The target is a DUF1904 domain-containing protein from Mollicutes. Its sequence is: MPIIKFSGLEKEQVNQFSKNIQTIAELVKADPKNIFVIWENSEVFVTEPSTKPIYVTVEWMARPDKEQLLADFIVDYFKDYSQKVWVFFTDVNSKLYAHRKKLG

The binder is a nanobody (VHH), which starts as: QVQLQESGGGLVQPGGSLRLSCAASGFTVSSWTMSWVRQAPGEGREWVSTIFYSSGDKYYADSVKGRFTIARDNVKNTLYLLMDSLKSDDTAVYYCARLPTDYDYEFYWGQGTQVTVSS

Co-folded model of the target and the binder:
Amino acid sequence: MPIIKFSGLEKEQVNQFSKNIQTIAELVKADPKNIFVIWENSEVFVTEPSTKPIYVTVEWMARPDKEQLLADFIVDYFKDYSQKVWVFFTDVNSKLYAHRKKLG
Amino acid sequence: QVQLQESGGGLVQPGGSLRLSCAASGFTVSSWTMSWVRQAPGEGREWVSTIFYSSGDKYYADSVKGRFTIARDNVKNTLYLLMDSLKSDDTAVYYCARLPTDYDYEFYWGQGTQVTVSS
Repeated sequence: MPIIKFSGLEKEQVNQFSKNIQTIAELVKADPKNIFVIWENSEVFVTEPSTKPIYVTVEWMARPDKEQLLADFIVDYFKDYSQKVWVFFTDVNSKLYAHRKKLG
Repeated sequence: QVQLQESGGGLVQPGGSLRLSCAASGFTVSSWTMSWVRQAPGEGREWVSTIFYSSGDKYYADSVKGRFTIARDNVKNTLYLLMDSLKSDDTAVYYCARLPTDYDYEFYWGQGTQVTVSS
């Protein structure tokens, strides 16, 4: 259900984060098979390197009751790496298509 | 060594109250995101509550909202779960957990404390 995309991290940092999919599923009451973690092989450019954020985008069915919970999990997971973690949500309600069908 | 030890469980009647304690050693409770989870016999693990390090924000499963309160005491280095208006469905082993971070990938759990709600 949530597609969690990370920019400004190394592939292995995102791979290690993905080992928490079961915990995330329990927290937000989701099927772990529907949680996807994507490493975006991209660079975040800033004027001062010490201000570089971890840029996180989450494509999710509208779950406004769970957005803060997921954002807090992501922020606290990286607490020893960066104080700058930005989490943005995109509602994808009724926009999922698979198997030539609209699935929601 | 990171260690968590739960206590305060017991037998209580419906409508009763308990306070669970989780004594932590090897780390400072206020510096980590902490959770309570529970497991009833024959059931999967159920998340109960979390307190987040960075915000101090508290979250509760829908099944316990308004009845349970998560808290921490930084002087005693202890996490609490205050449980009011207990129901038979709350019968479970309750575990305290320290959530992993990018620095420490381990999920740490205690041994659990049994809560039994029956008349």

The site is largely helical. It includes target residues Gln13, Gln16, Thr23, Glu26 and Leu27, a helical stretch from Leu69 to Phe78, and the loop residues Lys79, Asp80 and Tyr81. Numbering runs sequentially along each chain and follows no antibody scheme. All structures and outcomes described here are computed estimates, not measurements. Each mutant is made from and compared with the reference, meaning the best design so far.

What does D102I do in the binder's CDR3?

The modelled interface improves. Asp102 lies against target Tyr77 and Phe78 and makes a backbone-to-backbone hydrogen bond with Tyr77. Ile102 keeps these contacts and also reaches target Gln13 and Tyr81, while binder Tyr103 gains contact with Tyr81. A branched hydrocarbon probably suits this aromatic patch better than a carboxylate, which is costly to remove from water. This mutant becomes the reference.

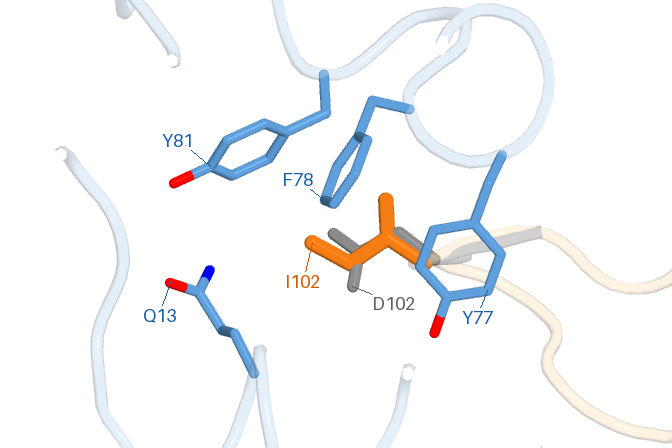
D102I is shown with the old side chain in gray, the new one in orange, and target Gln13, Tyr77, Phe78 and Tyr81 in blue. The close-ups each come from a single predicted structure, whose polar contacts are dashed; a bond that most other predictions lack is treated as absent in the text.

How does I102P fare at the same position?

Predicted affinity is lower. Pro102 still touches target Tyr77 and Phe78, but loses Gln13, Tyr81 and the backbone bond to Tyr77. Proline has no amide hydrogen and restricts the backbone, which may explain the loss. Elsewhere, binder Ser31 and Trp32 let go of target Lys79, binder Ser54 meets it, and binder Tyr53 trades its backbone bond to target Asp76 for a hydrogen bond to Asp80. Ile102 stays.

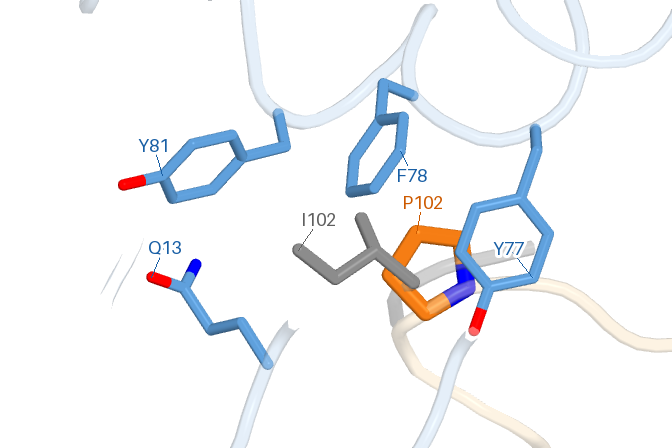
I102P is shown beside target Gln13, Tyr77, Phe78 and Tyr81.

What follows from D57S in CDR2?

The mutation is predicted to stabilize the complex. Asp57 holds a negative charge close to target Asp72, whereas the small, neutral Ser57 only grazes that residue. No new bond appears, so relief of repulsion is the likely benefit. Ser57 is carried forward.

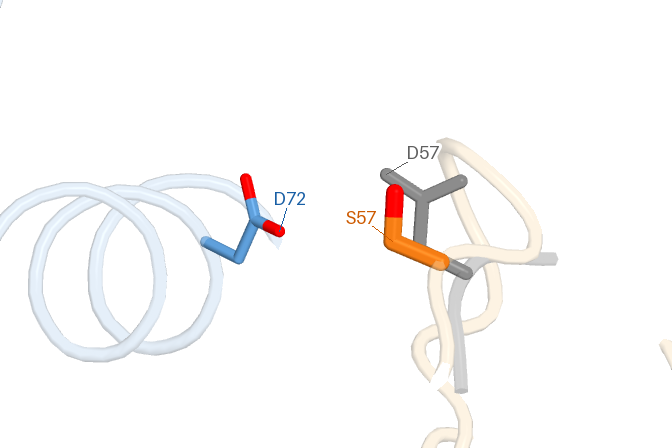
D57S is shown beside target Asp72.

What is the effect of Y59D, also in CDR2?

It is predicted to be strongly deleterious. Tyr59 rests on target Gln68, Leu69 and Asp72 and hydrogen-bonds to Asp72. The mutant cannot be placed reliably on the target, so its contacts are unknown. Plausibly, it both gives up a broad packing surface and brings a like charge toward Asp72. The reference keeps Tyr59.

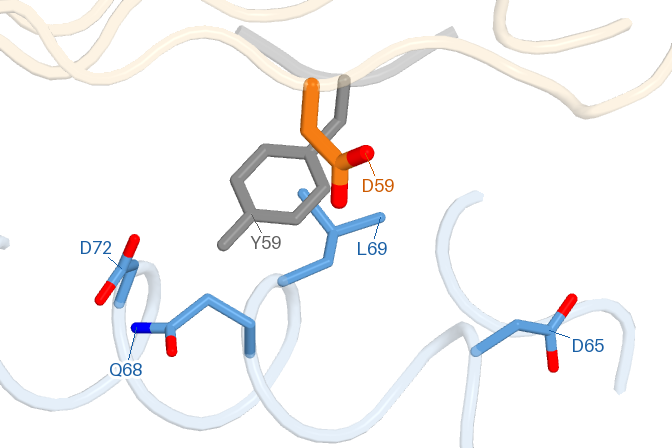
Y59D is shown with target Asp65, Gln68, Leu69 and Asp72.

How does the complex respond to Y105L in CDR3?

The mutation is predicted to be neutral. Leu105 leans on target Gln16 as Tyr105 does, suggesting that this contact needs neither the aromatic ring nor its hydroxyl. The reference is unchanged.

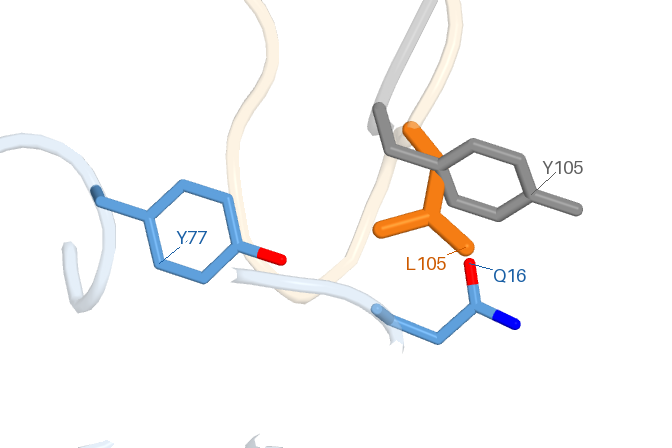
Y105L is shown near target Gln16 and Tyr77.

What happens with S54D in CDR2?

The modelled interface deteriorates sharply. Ser54 hydrogen-bonds to target Asp76 through both its backbone and its side chain, while the mutant yields no trustworthy binding geometry. The likely cause is that a hydroxyl able to donate a bond to Asp76 gives way to a carboxylate that repels it. Ser54 is retained.

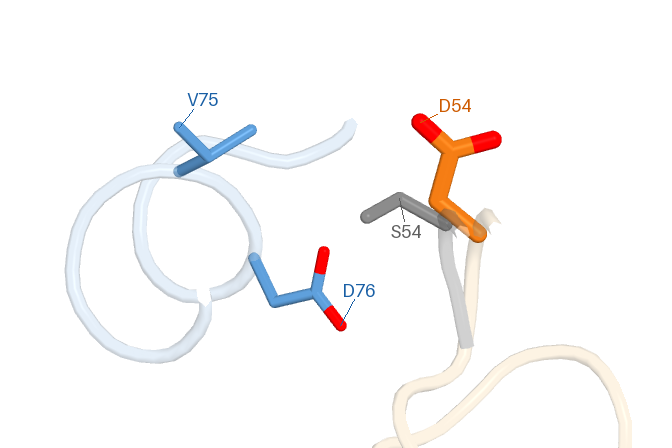
S54D is laid onto the reference's pose, beside target Val75 and Asp76.

What does I102Y bring to CDR3?

It is predicted to destabilize the complex. Tyr102 keeps the isoleucine's contacts with target Gln13, Tyr77, Phe78 and Tyr81, including the backbone bond, and adds a hydrogen bond to Gln13. The visible loss is between binder Thr101 and target Lys79. These contacts do not clearly explain the result, though the larger ring may shift the loop. Ile102 remains.

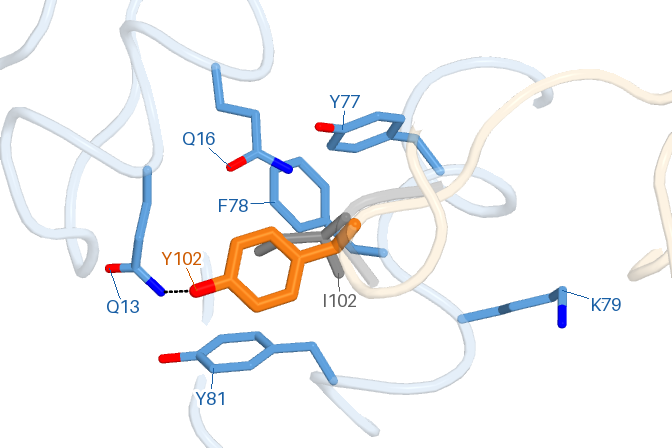
I102Y is shown among target Gln13, Gln16, Tyr77, Phe78, Lys79 and Tyr81.

How does I102P behave now that the reference carries Ser57?

Predicted affinity is again lower. Proline keeps target Tyr77 and Phe78 as neighbours but forfeits Gln13, Tyr81 and the backbone bond. Binder Ser31 and Thr101 lose their hold on target Lys79, and new contacts from binder Tyr53 to target Asp80 and binder Ser54 to Lys79 apparently do not compensate. The same local losses in both backgrounds point to proline itself, and the mutant is set aside.

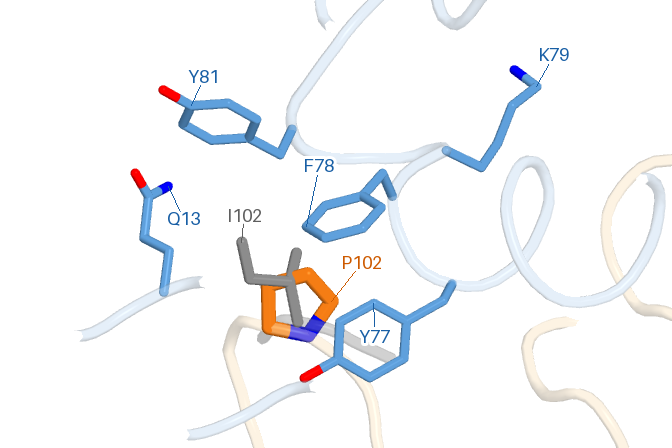
I102P is shown with target Gln13, Tyr77, Phe78, Lys79 and Tyr81.

What comes of S54E in CDR2?

The mutation is predicted to be deleterious. Glu54 loses the serine's backbone and side-chain hydrogen bonds to target Asp76 and places a negative charge near it. The penalty is smaller than with aspartate, perhaps because the longer side chain gives the charge more freedom to move. The reference stands.

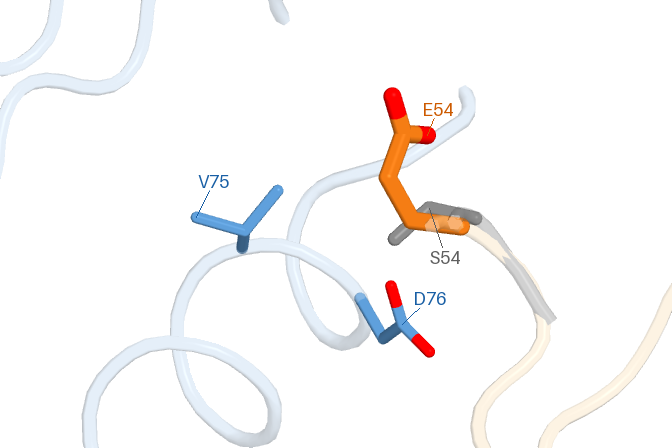
S54E is shown beside target Val75 and Asp76.

And what of S54H?

Predicted affinity is about the same. His54 keeps the backbone bond to target Asp76 but lacks the one made by the serine hydroxyl. That side-chain bond therefore seems dispensable, at least when its replacement is polar and not acidic. The reference keeps Ser54.

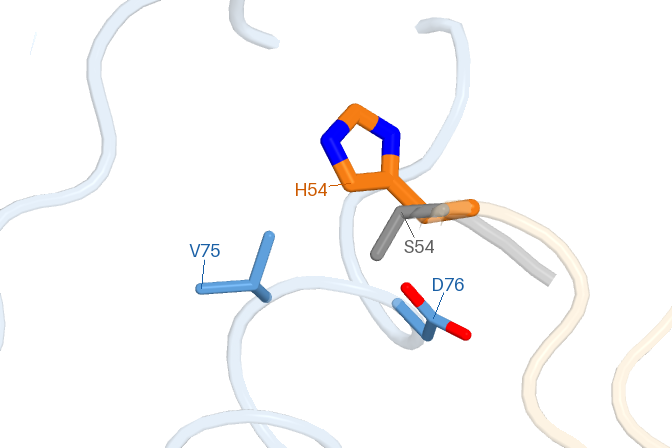
S54H is shown next to target Val75 and Asp76.

How does S54Y compare with the reference?

The modelled interface deteriorates. Tyr54 preserves the backbone bond to target Asp76, loses the side-chain bond and gains contact with target Val75. Histidine loses the same bond without penalty, so the contacts alone do not account for this. The bulkier ring may be harder to accommodate. Ser54 stays.

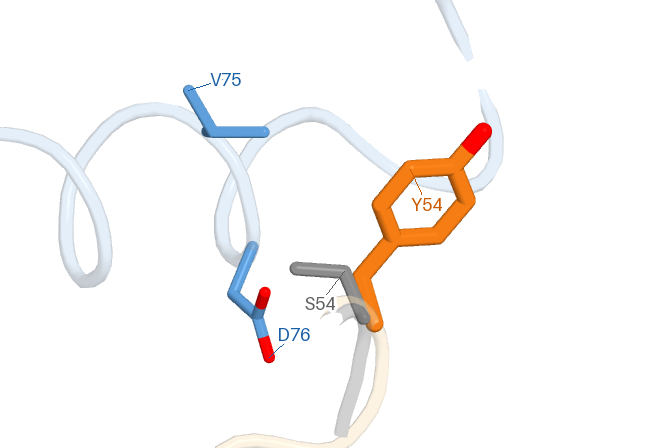
S54Y is shown with target Val75 and Asp76.

What does S57K do in CDR2?

Its predicted effect is neutral. Ser57 has only glancing contact with target Asp72, and Lys57 merely brushes Gln68 and Asp72, forming no salt bridge despite its positive charge. This supports the idea that the earlier gain here comes from removing an acid. Ser57 remains in the reference.

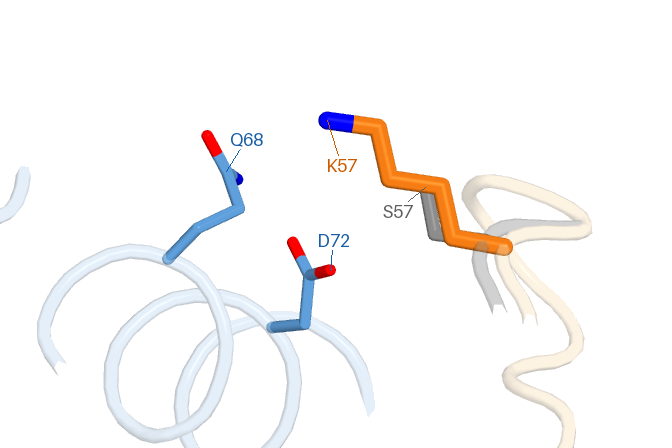
S57K is shown near target Gln68 and Asp72.

What is the consequence of T101G in CDR3?

It is predicted to destabilize the complex. Thr101 sits against target Lys79, whereas Gly101 has only a faint contact with target Tyr77. Removing the side chain probably costs packing and may also make the loop more flexible. Thr101 is kept.

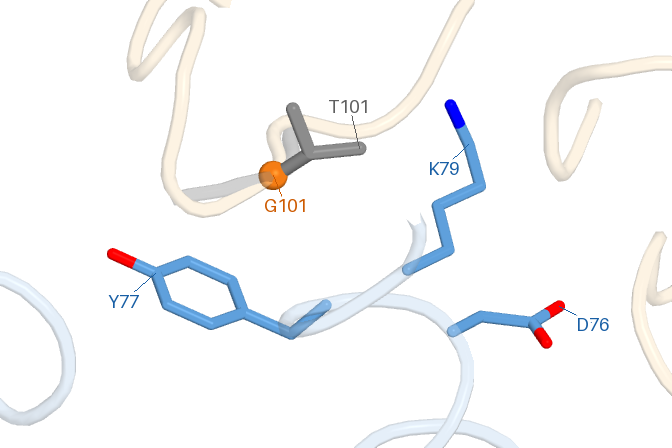
T101G is shown with target Asp76, Tyr77 and Lys79.

How does F107I, further along CDR3, turn out?

Predicted affinity is higher. Both Phe107 and Ile107 only skim target Thr23, so direct contact explains little. The difference appears at the binder's framework residue Trp47, which gains packing against Thr23 and a hydrogen bond to target Glu26. The smaller side chain may let Trp47 settle closer to the helix. This mutant becomes the reference.

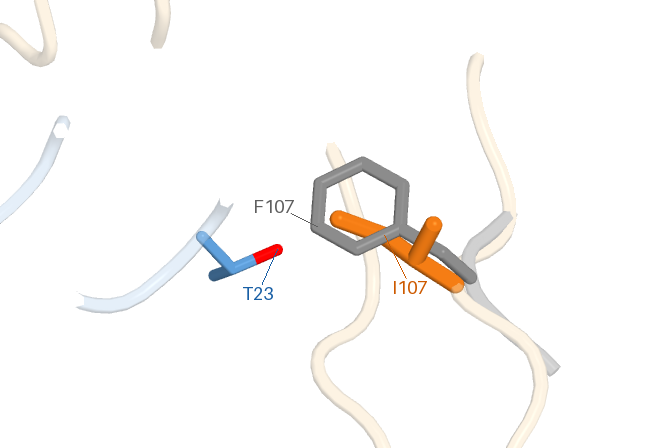
F107I is shown beside target Thr23.

What happens when CDR3 takes I102R?

Predicted affinity is much lower. Arg102 retains the backbone bond to target Tyr77 and contact with Tyr77 and Tyr81, but loses Gln13 and Phe78. Binder Trp47 also parts from target Thr23, and binder Tyr103 from Tyr81, although binder Leu99 gains target Leu27. A long, charged side chain appears poorly matched to this aromatic patch. Ile102 is retained.

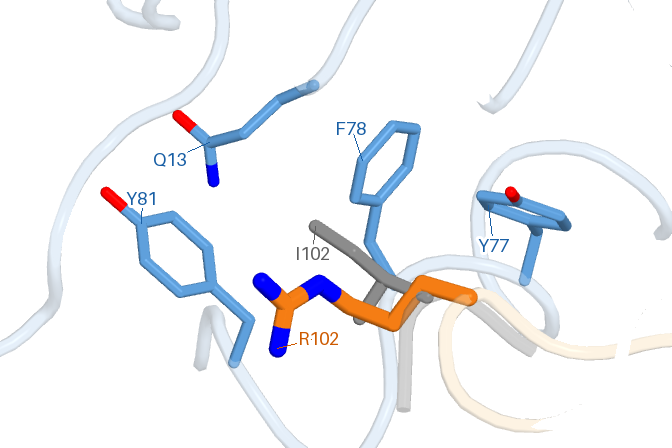
I102R is shown among target Gln13, Tyr77, Phe78 and Tyr81.

What does Y103M do at the next CDR3 position?

The mutation is predicted to be beneficial. Tyr103 contacts target Asp80 and Tyr81, while Met103 contacts only Tyr81, so the gain is not evident from the contacts. Flexible, nonpolar methionine may fit the Tyr81 ring well while leaving charged Asp80 more exposed to water. Met103 joins the reference.

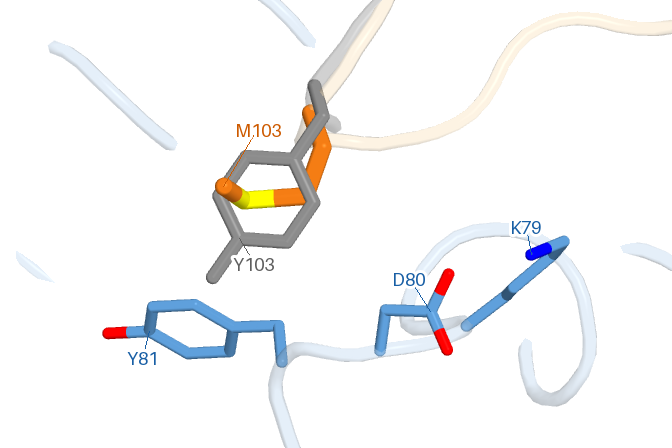
Y103M is shown with target Lys79, Asp80 and Tyr81.

How does Y105G in CDR3 affect the complex?

The modelled interface is about as good as before. Gly105 gives up the tyrosine's contact with target Gln16 and finds no lasting partner. Binder Met103 loses target Tyr81, while binder Ser57 gains a hydrogen bond to target Asp72. Together with the leucine mutant, this suggests that side chain 105 contributes little overall. Tyr105 stays.

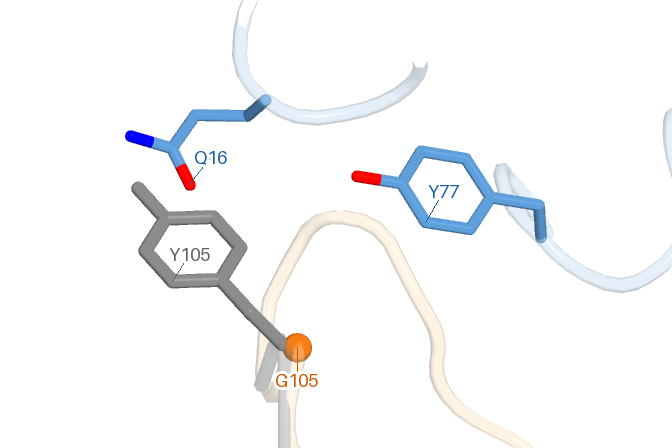
Y105G is shown near target Gln16 and Tyr77.

What results from I102G in CDR3?

The mutation is predicted to be deleterious. Gly102 keeps the backbone bond to target Tyr77 but none of the isoleucine's packing with Gln13, Tyr77, Phe78 and Tyr81, and binder Met103 loses Tyr81 too. Binder Tyr59 gains contact with target Gln68 and Asp72, including a hydrogen bond to the latter. The backbone bond at 102 thus seems insufficient without a side chain to fill the patch. The reference is unchanged.

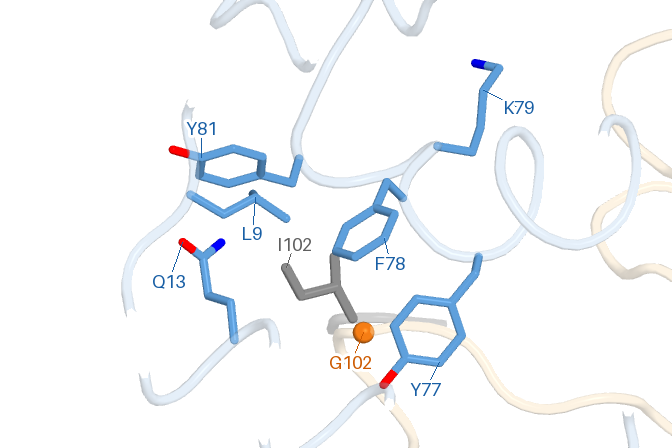
I102G is shown with target Leu9, Gln13, Tyr77, Phe78, Lys79 and Tyr81.

The best design overall carries D57S, D102I, Y103M and F107I. Its interface is modelled with confidence, and its predicted affinity is far higher than that of the start. Its sequence is: QVQLQESGGGLVQPGGSLRLSCAASGFTVSSWTMSWVRQAPGEGREWVSTIFYSSGSKYYADSVKGRFTIARDNVKNTLYLLMDSLKSDDTAVYYCARLPTIMDYEIYWGQGTQVTVSS

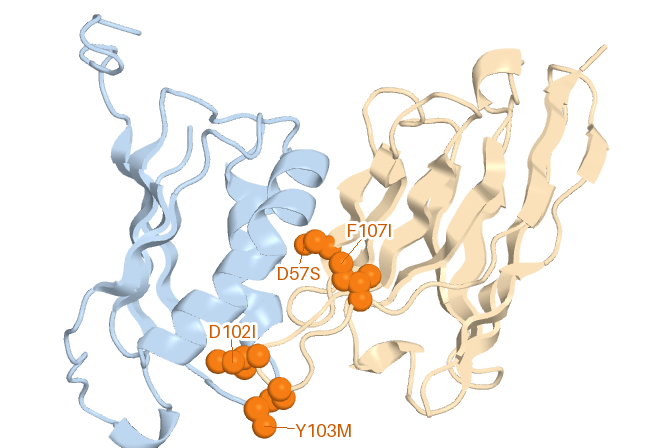
The whole final complex is shown with the target in pale blue, the binder in pale orange, and the side chains that differ from the start as orange spheres.

The predictions favor a binder that covers the target's aromatic patch of Tyr77, Phe78 and Tyr81 with medium-sized nonpolar side chains from CDR3. Isoleucine does best among the residues tried at binder position 102, combining packing with a backbone bond to Tyr77, and aspartate, arginine, proline, glycine and tyrosine all fall short. In the same loop, methionine is preferred to tyrosine at 103, threonine to glycine at 101, and isoleucine to phenylalanine at 107, while 105 is tolerant.

Opposite target Asp72 and Asp76, the predictions favor keeping acids out of binder positions 54, 57 and 59. Serine or histidine suits 54 better than tyrosine, serine or lysine serves at 57, and tyrosine is worth keeping at 59, where it ends up against target Leu69.

The rest of the modelled interface rests on positions these mutants leave untested. Binder Phe52 and Leu99 cover target Phe73, binder Thr33 and Tyr53 hydrogen-bond to target Asp76, and binder Ser31 and Trp32 hold target Lys79. From the binder's framework, Arg45 forms a salt bridge with target Glu26, and Trp47 lies across target Thr23, Glu26 and Leu27.